Mutating a nanobody against a CENP-V/GFA domain-containing protein

The target is a CENP-V/GFA domain-containing protein from Gammaproteobacteria: MELSCHCGNVKITVAHSPEALTSCNCSTCNRYGSLWGYYTPNQVQLSFITDIAGTSVPATKAYRWGEEYIEFHHCQSCGCLTHYVTTDKVPDAKYGINFRMAPITKMKDIKVRHFDGADSWKYLD

The starting nanobody, numbered sequentially along its chain, is: QLQLVESGGGLVQAGGSMRLSCAASRNLRKPPMGWHRQAPGKQRELVAKIFKRSTDYADSVKGRFTISRDNTKNTVYLQMNSLKVEDTAVYYCAAMLYPDPAYYWGQGTQVTVSS

Backbone model:
């Protein structure tokens, strides 16, 4: 399954469609409006369109908060939140893929579950 | 890198008390923390959870168990009073580090309650 930011500079291929996506209401996720699919690094391929004319600019910009166990990545061109990844502060590597980057026709086939990350840390449905 | 290490388990007589500790190797002041347990042949179940100033307990342990947090020591505690044989299990410390509902787990500590 392929996903991309709006401008196409960040492309994501995931090994399988998720059975469900997570909508978390915590402060960060609520502001992002993200829908998370969870993957290990071997299940995700990231590719970037970069300027070949000798300019080395990262395709995404990272945002870290709190204890910095994860960082959120945004396309440098169009600003889309594409994914998060664990930092080196934790031993296990994990990707959260933002399925807002998926083609909208693919979204209708995937259940969305609501997770109360702001308070109870439980699925509400 | 973050590690969660449980301690304080062992053998105790029914009606007794025991305190479990979960030491974190890095700062864990903000994430939800909890204790889960798994008895032989059973699924892992939530025992107690602490997030900010809120605590939550399984019905089977309410009034007997107390979860607390000492942020100066990066440690979460489970005080277990009035222990029953049914409380015998491996107890796991857990943290929720991401907007991923999967827990980051410790190695577990055995609690055995004898009659």
């Amino acid at each position: 399954m392929e996903l991309s930011c709006h401008c196409g500079n960040v492309k994501i291929t995931v090994a399988h469609s998720p059975e469900a996506l997570t909508s978390c209401n915590c402060s960060t996720c609520n502001r992002y409006g993200s829908l998370w699919g969870y993957y290990t690094p071997n299940q995700v391929q990231l590719s970037f369109i970069t300027d070949i004319a000798g300019t080395s600019v990262p395709a995404t910009k990272a945002y870290r908060w709190g204890e910095e166990y994860i960082e959120f990545h945004h396309c440098q061109s169009c600003g889309c939140l594409t994914h998060y990844v664990t930092t080196d502060k934790v031993p296990d590597a994990k990707y959260g893929i933002n399925f807002r980057m998926a083609p909208i026709t693919k979204m209708k086939d995937i259940k969305v579950r609501h997770f109360d990350g702001a308070d109870s840390w439980k699925y509400l449905d | 890198q973050l590690q969660l290490v449980e301690s304080g388990g062992g053998l105790v007589q029914a009606g007794g008390s025991m305190r479990l500790s979960c030491a974190a190797s890095r700062n864990l002041r903000k994430p939800p923390m909890g204790w889960h347990r798994q008895a032989p042949g059973k699924q892992r179940e939530l025992v107690a959870k602490i997030f900010k100033r809120s605590t939550d307990y399984a019905d089977s342990v309410k009034g007997r168990f107390t979860i607390s947090r000492d942020n100066t020591k990066n440690t979460v505690y489970l005080q277990m009073n009035s222990l029953k044989v049914e409380d015998t299990a491996v107890y796991y410390c857990a943290a929720m580090l991401y907007p991923d509902p999967a827990y980051y787990w410790g190695q577990g500590t055995q609690v055995t309650v004898s009659s």

Every structure and outcome here is computed, and none rests on a measurement.

What is the expected binding outcome of p.Pro32Trp/p.Leu97Val? Probably greatly diminished binding, so the starting design remains our baseline. There, binder Pro32 in CDR1 rests against target Trp121, and binder Leu97 in CDR3 against target Tyr69. The variant cannot be placed reliably, so crowding by tryptophan or poorer reach by valine is only conjecture.

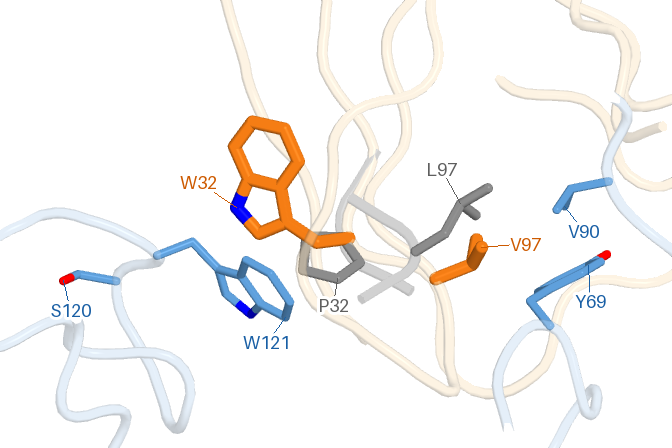
p.Pro32Trp/p.Leu97Val is overlaid on the baseline pose near target Tyr69 and Trp121, with old side chains gray, new ones orange and target residues blue. Only one of the repeated predictions is pictured each time, with dashes for its possible hydrogen bonds; only those that persist from model to model count as bonds in the text.

Can you tell me whether p.Met96Gln/p.Asp100Gly improves or worsens binding? It is predicted to improve it, and becomes the baseline. In CDR3, Met96 lay against target Phe115 and Trp121, whereas Gln96 both touches and hydrogen-bonds to Trp121. Binder Asp100 gives up contact with target Tyr38 and a salt bridge to Lys94, while the glycine backbone bonds to Trp121. The new bonds may outweigh the losses, though neither mutation can be credited alone.

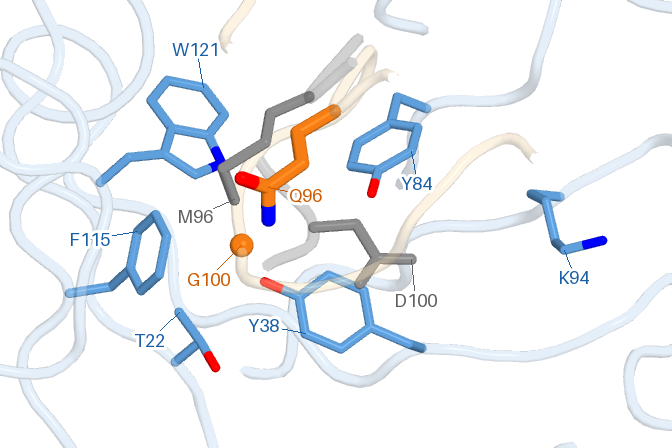
p.Met96Gln/p.Asp100Gly is shown with target Tyr38, Lys94, Phe115 and Trp121.

Imagine a binder differing from the baseline only by p.Leu28Asn/p.Lys49Ile. How would its affinity compare? Lower, by prediction, so the baseline stays. CDR1's Leu28 leaned on target Tyr69, but asparagine only grazes Glu67. In CDR2, isoleucine touches target Trp121 but cannot make Lys49's hydrogen bond to that residue's backbone. Either loss could contribute, and the binder also shifts position.

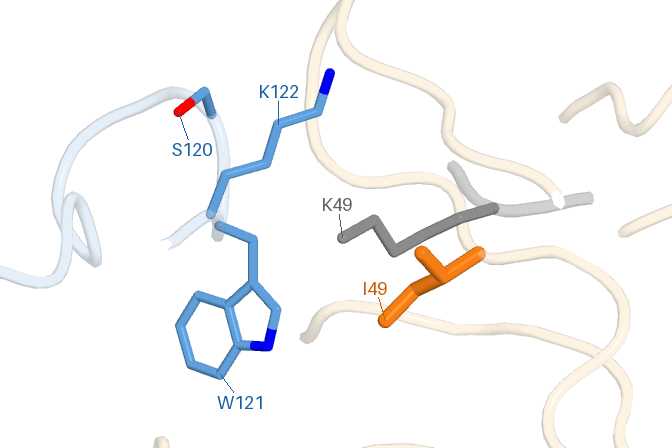
p.Lys49Ile is shown beside target Ser120, Trp121 and Lys122.

What should we expect of p.Pro32Ala? Probably improved binding, and the mutation is carried forward. Both residues touch target Trp121, but binder Phe51 now also reaches target Gly117 and Ser120, and the backbone of binder Pro99 bonds to target Tyr84. Although some contacts with target Tyr69 disappear, removing proline's rigid ring may let the loops settle better.

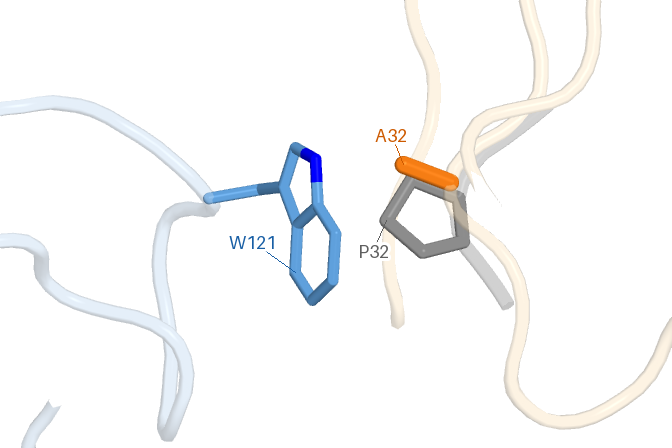
p.Pro32Ala is shown against target Trp121.

Does p.Gln96Leu/p.Pro99Trp improve or worsen binding? It is predicted to worsen it severely, and is dropped. Leucine cannot supply Gln96's hydrogen bond to target Trp121. Pro99, also in CDR3, nestled against target Cys24, Phe115 and Trp121, its backbone bonded to Tyr38 and Tyr84. Tryptophan may be too large there, but the variant has no dependable modelled arrangement to confirm this.

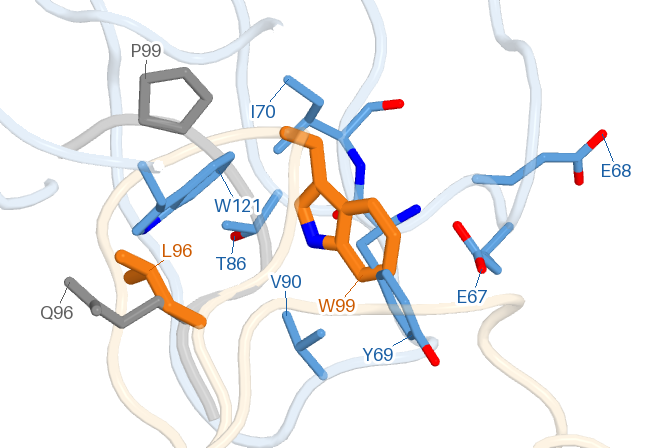
p.Gln96Leu/p.Pro99Trp is overlaid on the baseline pose, with target Tyr69, Ile70 and Trp121.

Suppose the only change is p.Gln96Trp. How would affinity compare? It is predicted to be lower, so glutamine stays. Tryptophan still touches target Trp121 but makes no hydrogen bond to it, and binder Pro99 loses its bond to target Tyr84. This single mutation suggests that a well-placed polar group serves better here than a larger surface.

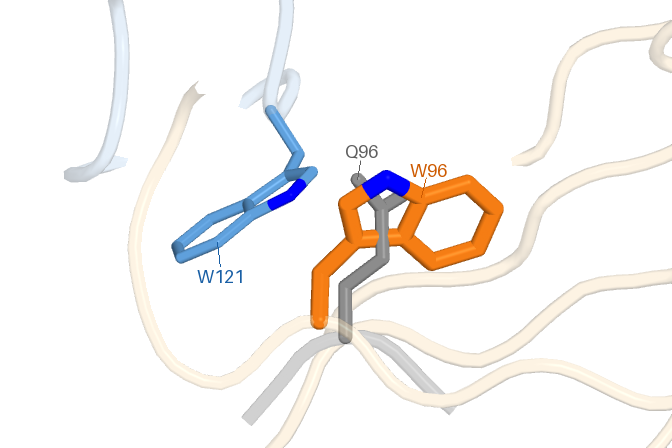
p.Gln96Trp is shown beside target Trp121.

What is the expected outcome of p.Pro31Phe/p.Tyr98Thr? Probably improved binding, giving a new baseline. In CDR1, Pro31 scarcely reached the target, while phenylalanine lies against target Tyr69 and Val90. In CDR3, Tyr98 covered target Ile70, Tyr84 and Thr86, and threonine retains only Tyr84. An aromatic ring plausibly suits the nonpolar patch beside CDR1, but either mutation could be responsible.

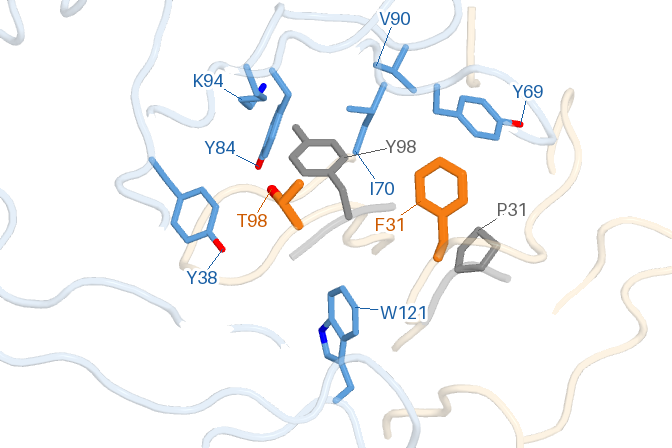
p.Pro31Phe/p.Tyr98Thr is shown with target Tyr69, Ile70, Tyr84 and Val90.

Would you say p.Ala32Gly/p.Tyr104Leu improves or worsens binding? It worsens predicted binding, and neither mutation is kept. Without alanine's methyl group, binder position 32 almost loses target Trp121. In CDR3, Tyr104 sat against target Val90 and Pro91, whereas leucine meets Tyr69 and Val90. Binder Gln1 also loses contacts nearby, so looser packing at either site could explain the decline.

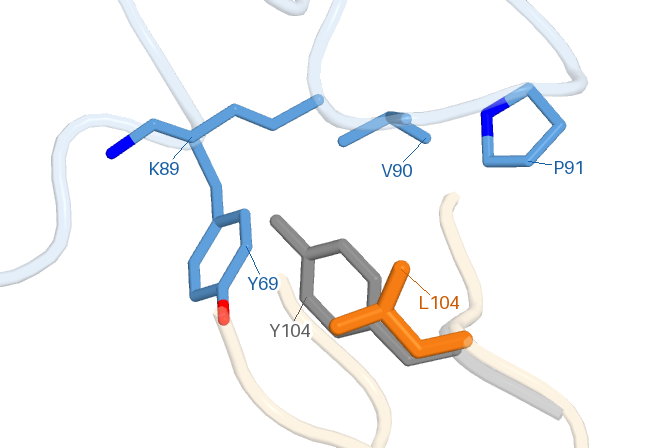
p.Tyr104Leu is shown near target Tyr69, Val90 and Pro91, with the old binder overlaid on the new pose.

Picture the baseline with p.Arg29Lys/p.Phe51Pro. Where would its affinity fall? Far lower, by prediction, so the baseline holds. Lysine preserves the charge of CDR1's Arg29 but not its salt bridge to target Glu67. In CDR2, Phe51 spanned target Gly117, Asp119 and Trp121, while proline meets Ser120 and Trp121. The lost ion pair, missing aromatic ring and constrained backbone may all contribute.

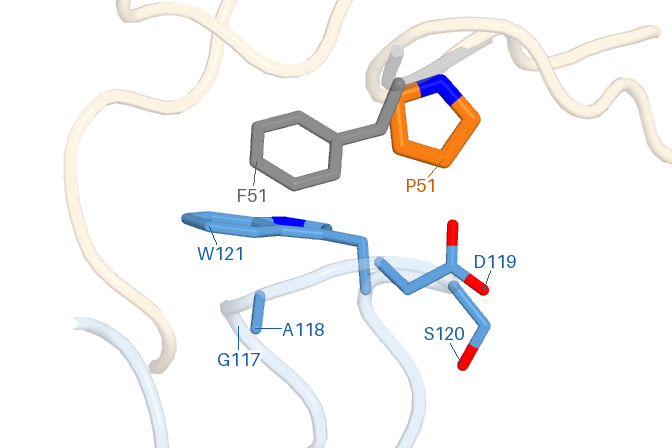
p.Phe51Pro is shown along target Gly117 through Trp121.

What outcome do you expect from p.Thr98Gly/p.Gly100Phe? Probably much diminished binding, and the design is set aside. Binder position 98 loses its hold on target Tyr84. At position 100, glycine only brushed target Tyr123, and phenylalanine now meets Tyr38, Tyr39 and Lys94. That added packing does not rescue the design, perhaps because relocating a glycine changes how CDR3 bends.

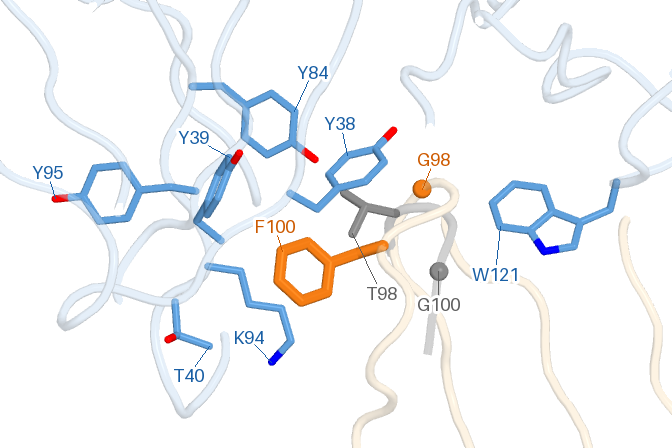
p.Thr98Gly/p.Gly100Phe is shown with target Tyr38, Tyr39, Tyr84 and Lys94.

Can you tell whether p.Phe51His/p.Ser54Asn helps or hurts binding? It is predicted to hurt, leaving the baseline unchanged. Both new CDR2 residues hydrogen-bond to target Asp119. Asparagine keeps serine's contact with target Ser120, but histidine loses phenylalanine's with Gly117. Polar groups must shed water to bond at an interface, and these bonds may not repay that cost.

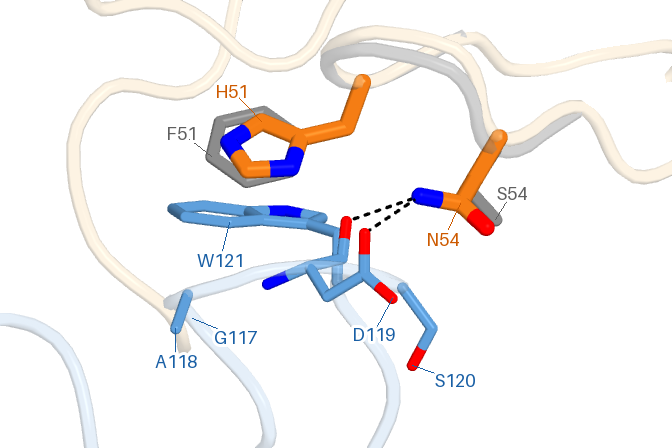
p.Phe51His/p.Ser54Asn is shown with target Gly117, Asp119, Ser120 and Trp121.

Imagine making only p.Tyr104Arg. How would affinity compare? The computed affinity is far lower, so tyrosine stays. Arginine bonds to the backbone of target Lys89 and still touches Pro91, but leaves Val90. The binder shifts, and its Gln1 loses contacts too. A flat ring seems to steady this nonpolar patch better than a flexible, charged chain.

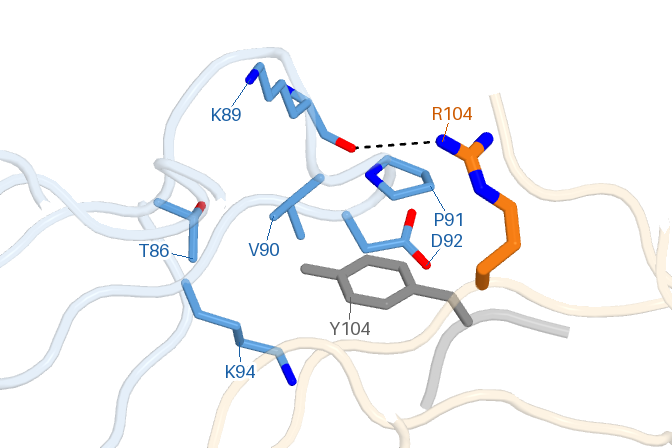
p.Tyr104Arg is shown beside target Lys89, Val90 and Pro91.

What is the expected effect of p.Arg26Asp/p.Asn27Asp in CDR1? Probably diminished binding, so neither is retained. Despite their like charges, binder Arg26 touched target Lys89 and bonded to its backbone, whereas aspartate engages only Tyr69. Binder Asn27 touched target Glu67 and made a backbone bond to Tyr69, but its replacement finds no lasting partner. Those losses plausibly outweigh any relief of repulsion.

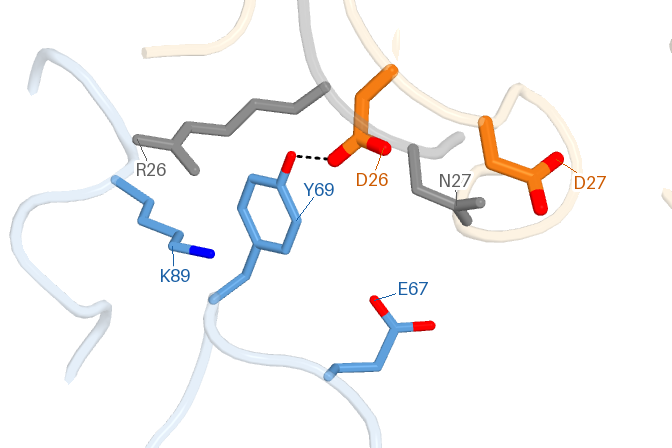
p.Arg26Asp/p.Asn27Asp is shown with target Glu67, Tyr69 and Lys89.

Does p.Phe51Tyr improve or worsen binding? Neither; the prediction looks neutral, and the baseline keeps phenylalanine. Tyrosine preserves the ring's contacts with target Gly117, Asp119 and Trp121, adding a hydrogen bond to the Gly117 backbone. The shared ring appears to do the useful work.

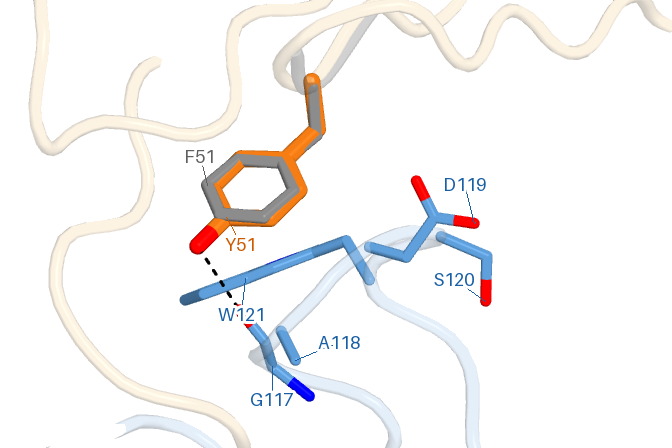
p.Phe51Tyr is shown against target Gly117, Asp119 and Trp121.

Consider a version carrying p.Gln96Val/p.Tyr104Met. How would its affinity compare? It is modelled as lower, and the pair is discarded. Valine touches target Trp121 without glutamine's hydrogen bond. Methionine, like leucine earlier, keeps target Val90 but exchanges Pro91 for Tyr69. Both changes echo earlier setbacks, though their shares cannot be separated.

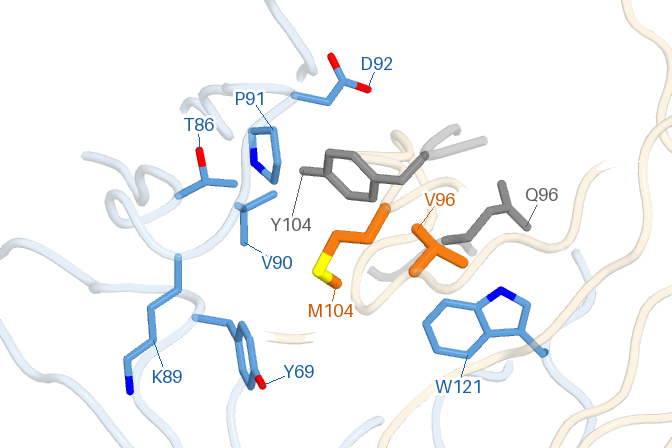
p.Gln96Val/p.Tyr104Met is shown with target Tyr69, Val90, Pro91 and Trp121.

What should we expect from p.Lys30Glu/p.Gly100Asp? Probably improved binding, and this becomes the baseline. CDR1's Lys30 touched target Glu67; glutamate also reaches Gly66 and bonds to the Glu67 backbone, despite the nearby like charge. Restored binder Asp100 rests against target Tyr38, where glycine only grazed Tyr123, and binder Thr98 gains a hydrogen bond to target Tyr84. Better fit in either loop may outweigh the repulsion.

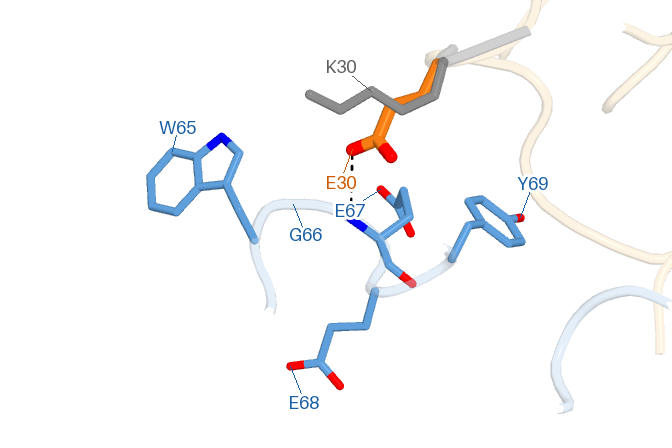
p.Lys30Glu is shown beside target Gly66 and Glu67.

Will p.Gln96Tyr/p.Leu97Phe improve or worsen binding? It is predicted to worsen it greatly, so the baseline stands. Tyrosine touches target Trp121 but lacks glutamine's bond. Binder Leu97 fitted against target Tyr69 and Ile70, while phenylalanine only skims Ile70 and Trp121. Binder Thr98 also loses its bond to target Tyr84, suggesting that the added bulk unsettles CDR3.

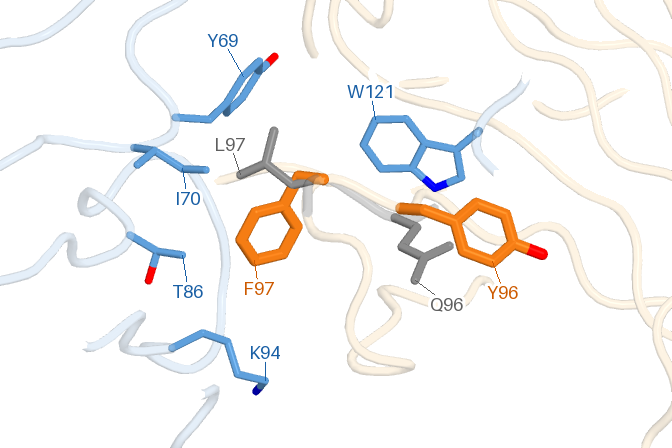
p.Gln96Tyr/p.Leu97Phe is shown with target Tyr69, Ile70 and Trp121.

Imagine the baseline altered by p.Phe51His/p.Thr98Gly. How would affinity compare? Lower, by prediction, and neither mutation is adopted. Histidine again trades contact with target Gly117 for a bond to the Asp119 backbone. Glycine removes threonine's packing and hydrogen bond with target Tyr84. Either change could account for the drop.

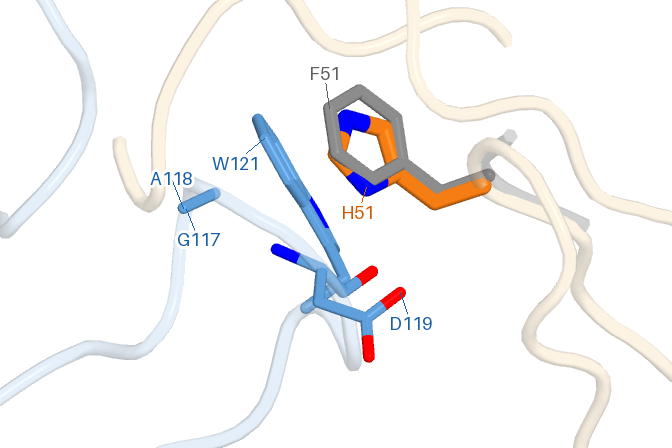
p.Phe51His is shown with target Gly117, Asp119 and Trp121.

The best design overall carries p.Lys30Glu/p.Pro31Phe/p.Pro32Ala/p.Met96Gln/p.Tyr98Thr, with position 100 back at its original aspartate. Its interface is modelled with confidence, and it is predicted to bind far better than the start.

Its sequence is: QLQLVESGGGLVQAGGSMRLSCAASRNLREFAMGWHRQAPGKQRELVAKIFKRSTDYADSVKGRFTISRDNTKNTVYLQMNSLKVEDTAVYYCAAQLTPDPAYYWGQGTQVTVSS

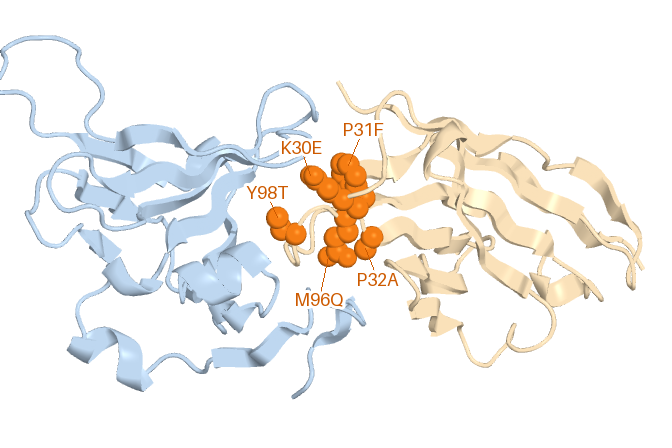
The whole final complex is shown with the target pale blue, the binder pale orange and side chains differing from the start as orange spheres.

What, then, does this target want from a binder? Around target Trp121, the predictions favor a small alanine at binder position 32, a hydrogen-bonding glutamine at 96, and phenylalanine or tyrosine at 51. Against target Val90 and Pro91, they favor the ring of binder Tyr104. Single mutations support each of these choices.

Paired mutations give less certain guidance. In CDR1, the predictions favor Arg26, Asn27, Arg29 and Glu30 making polar contacts with target Glu67, Tyr69 and Lys89. They also favor nonpolar binder Phe31 and Leu97 against target Tyr69, binder Thr98 bonded to target Tyr84, binder Lys49 bonded to the backbone of target Trp121, and compact binder Pro99 and Asp100 beside target Tyr38.

They disfavor designs with large aromatic residues at binder positions 32, 96, 97, 99 or 100, glycine at 32 or 98, proline or histidine at 51, or arginine, leucine or methionine at 104. An extra hydrogen bond or a seemingly better charge match does not reliably raise predicted affinity, especially when existing packing is given up for it.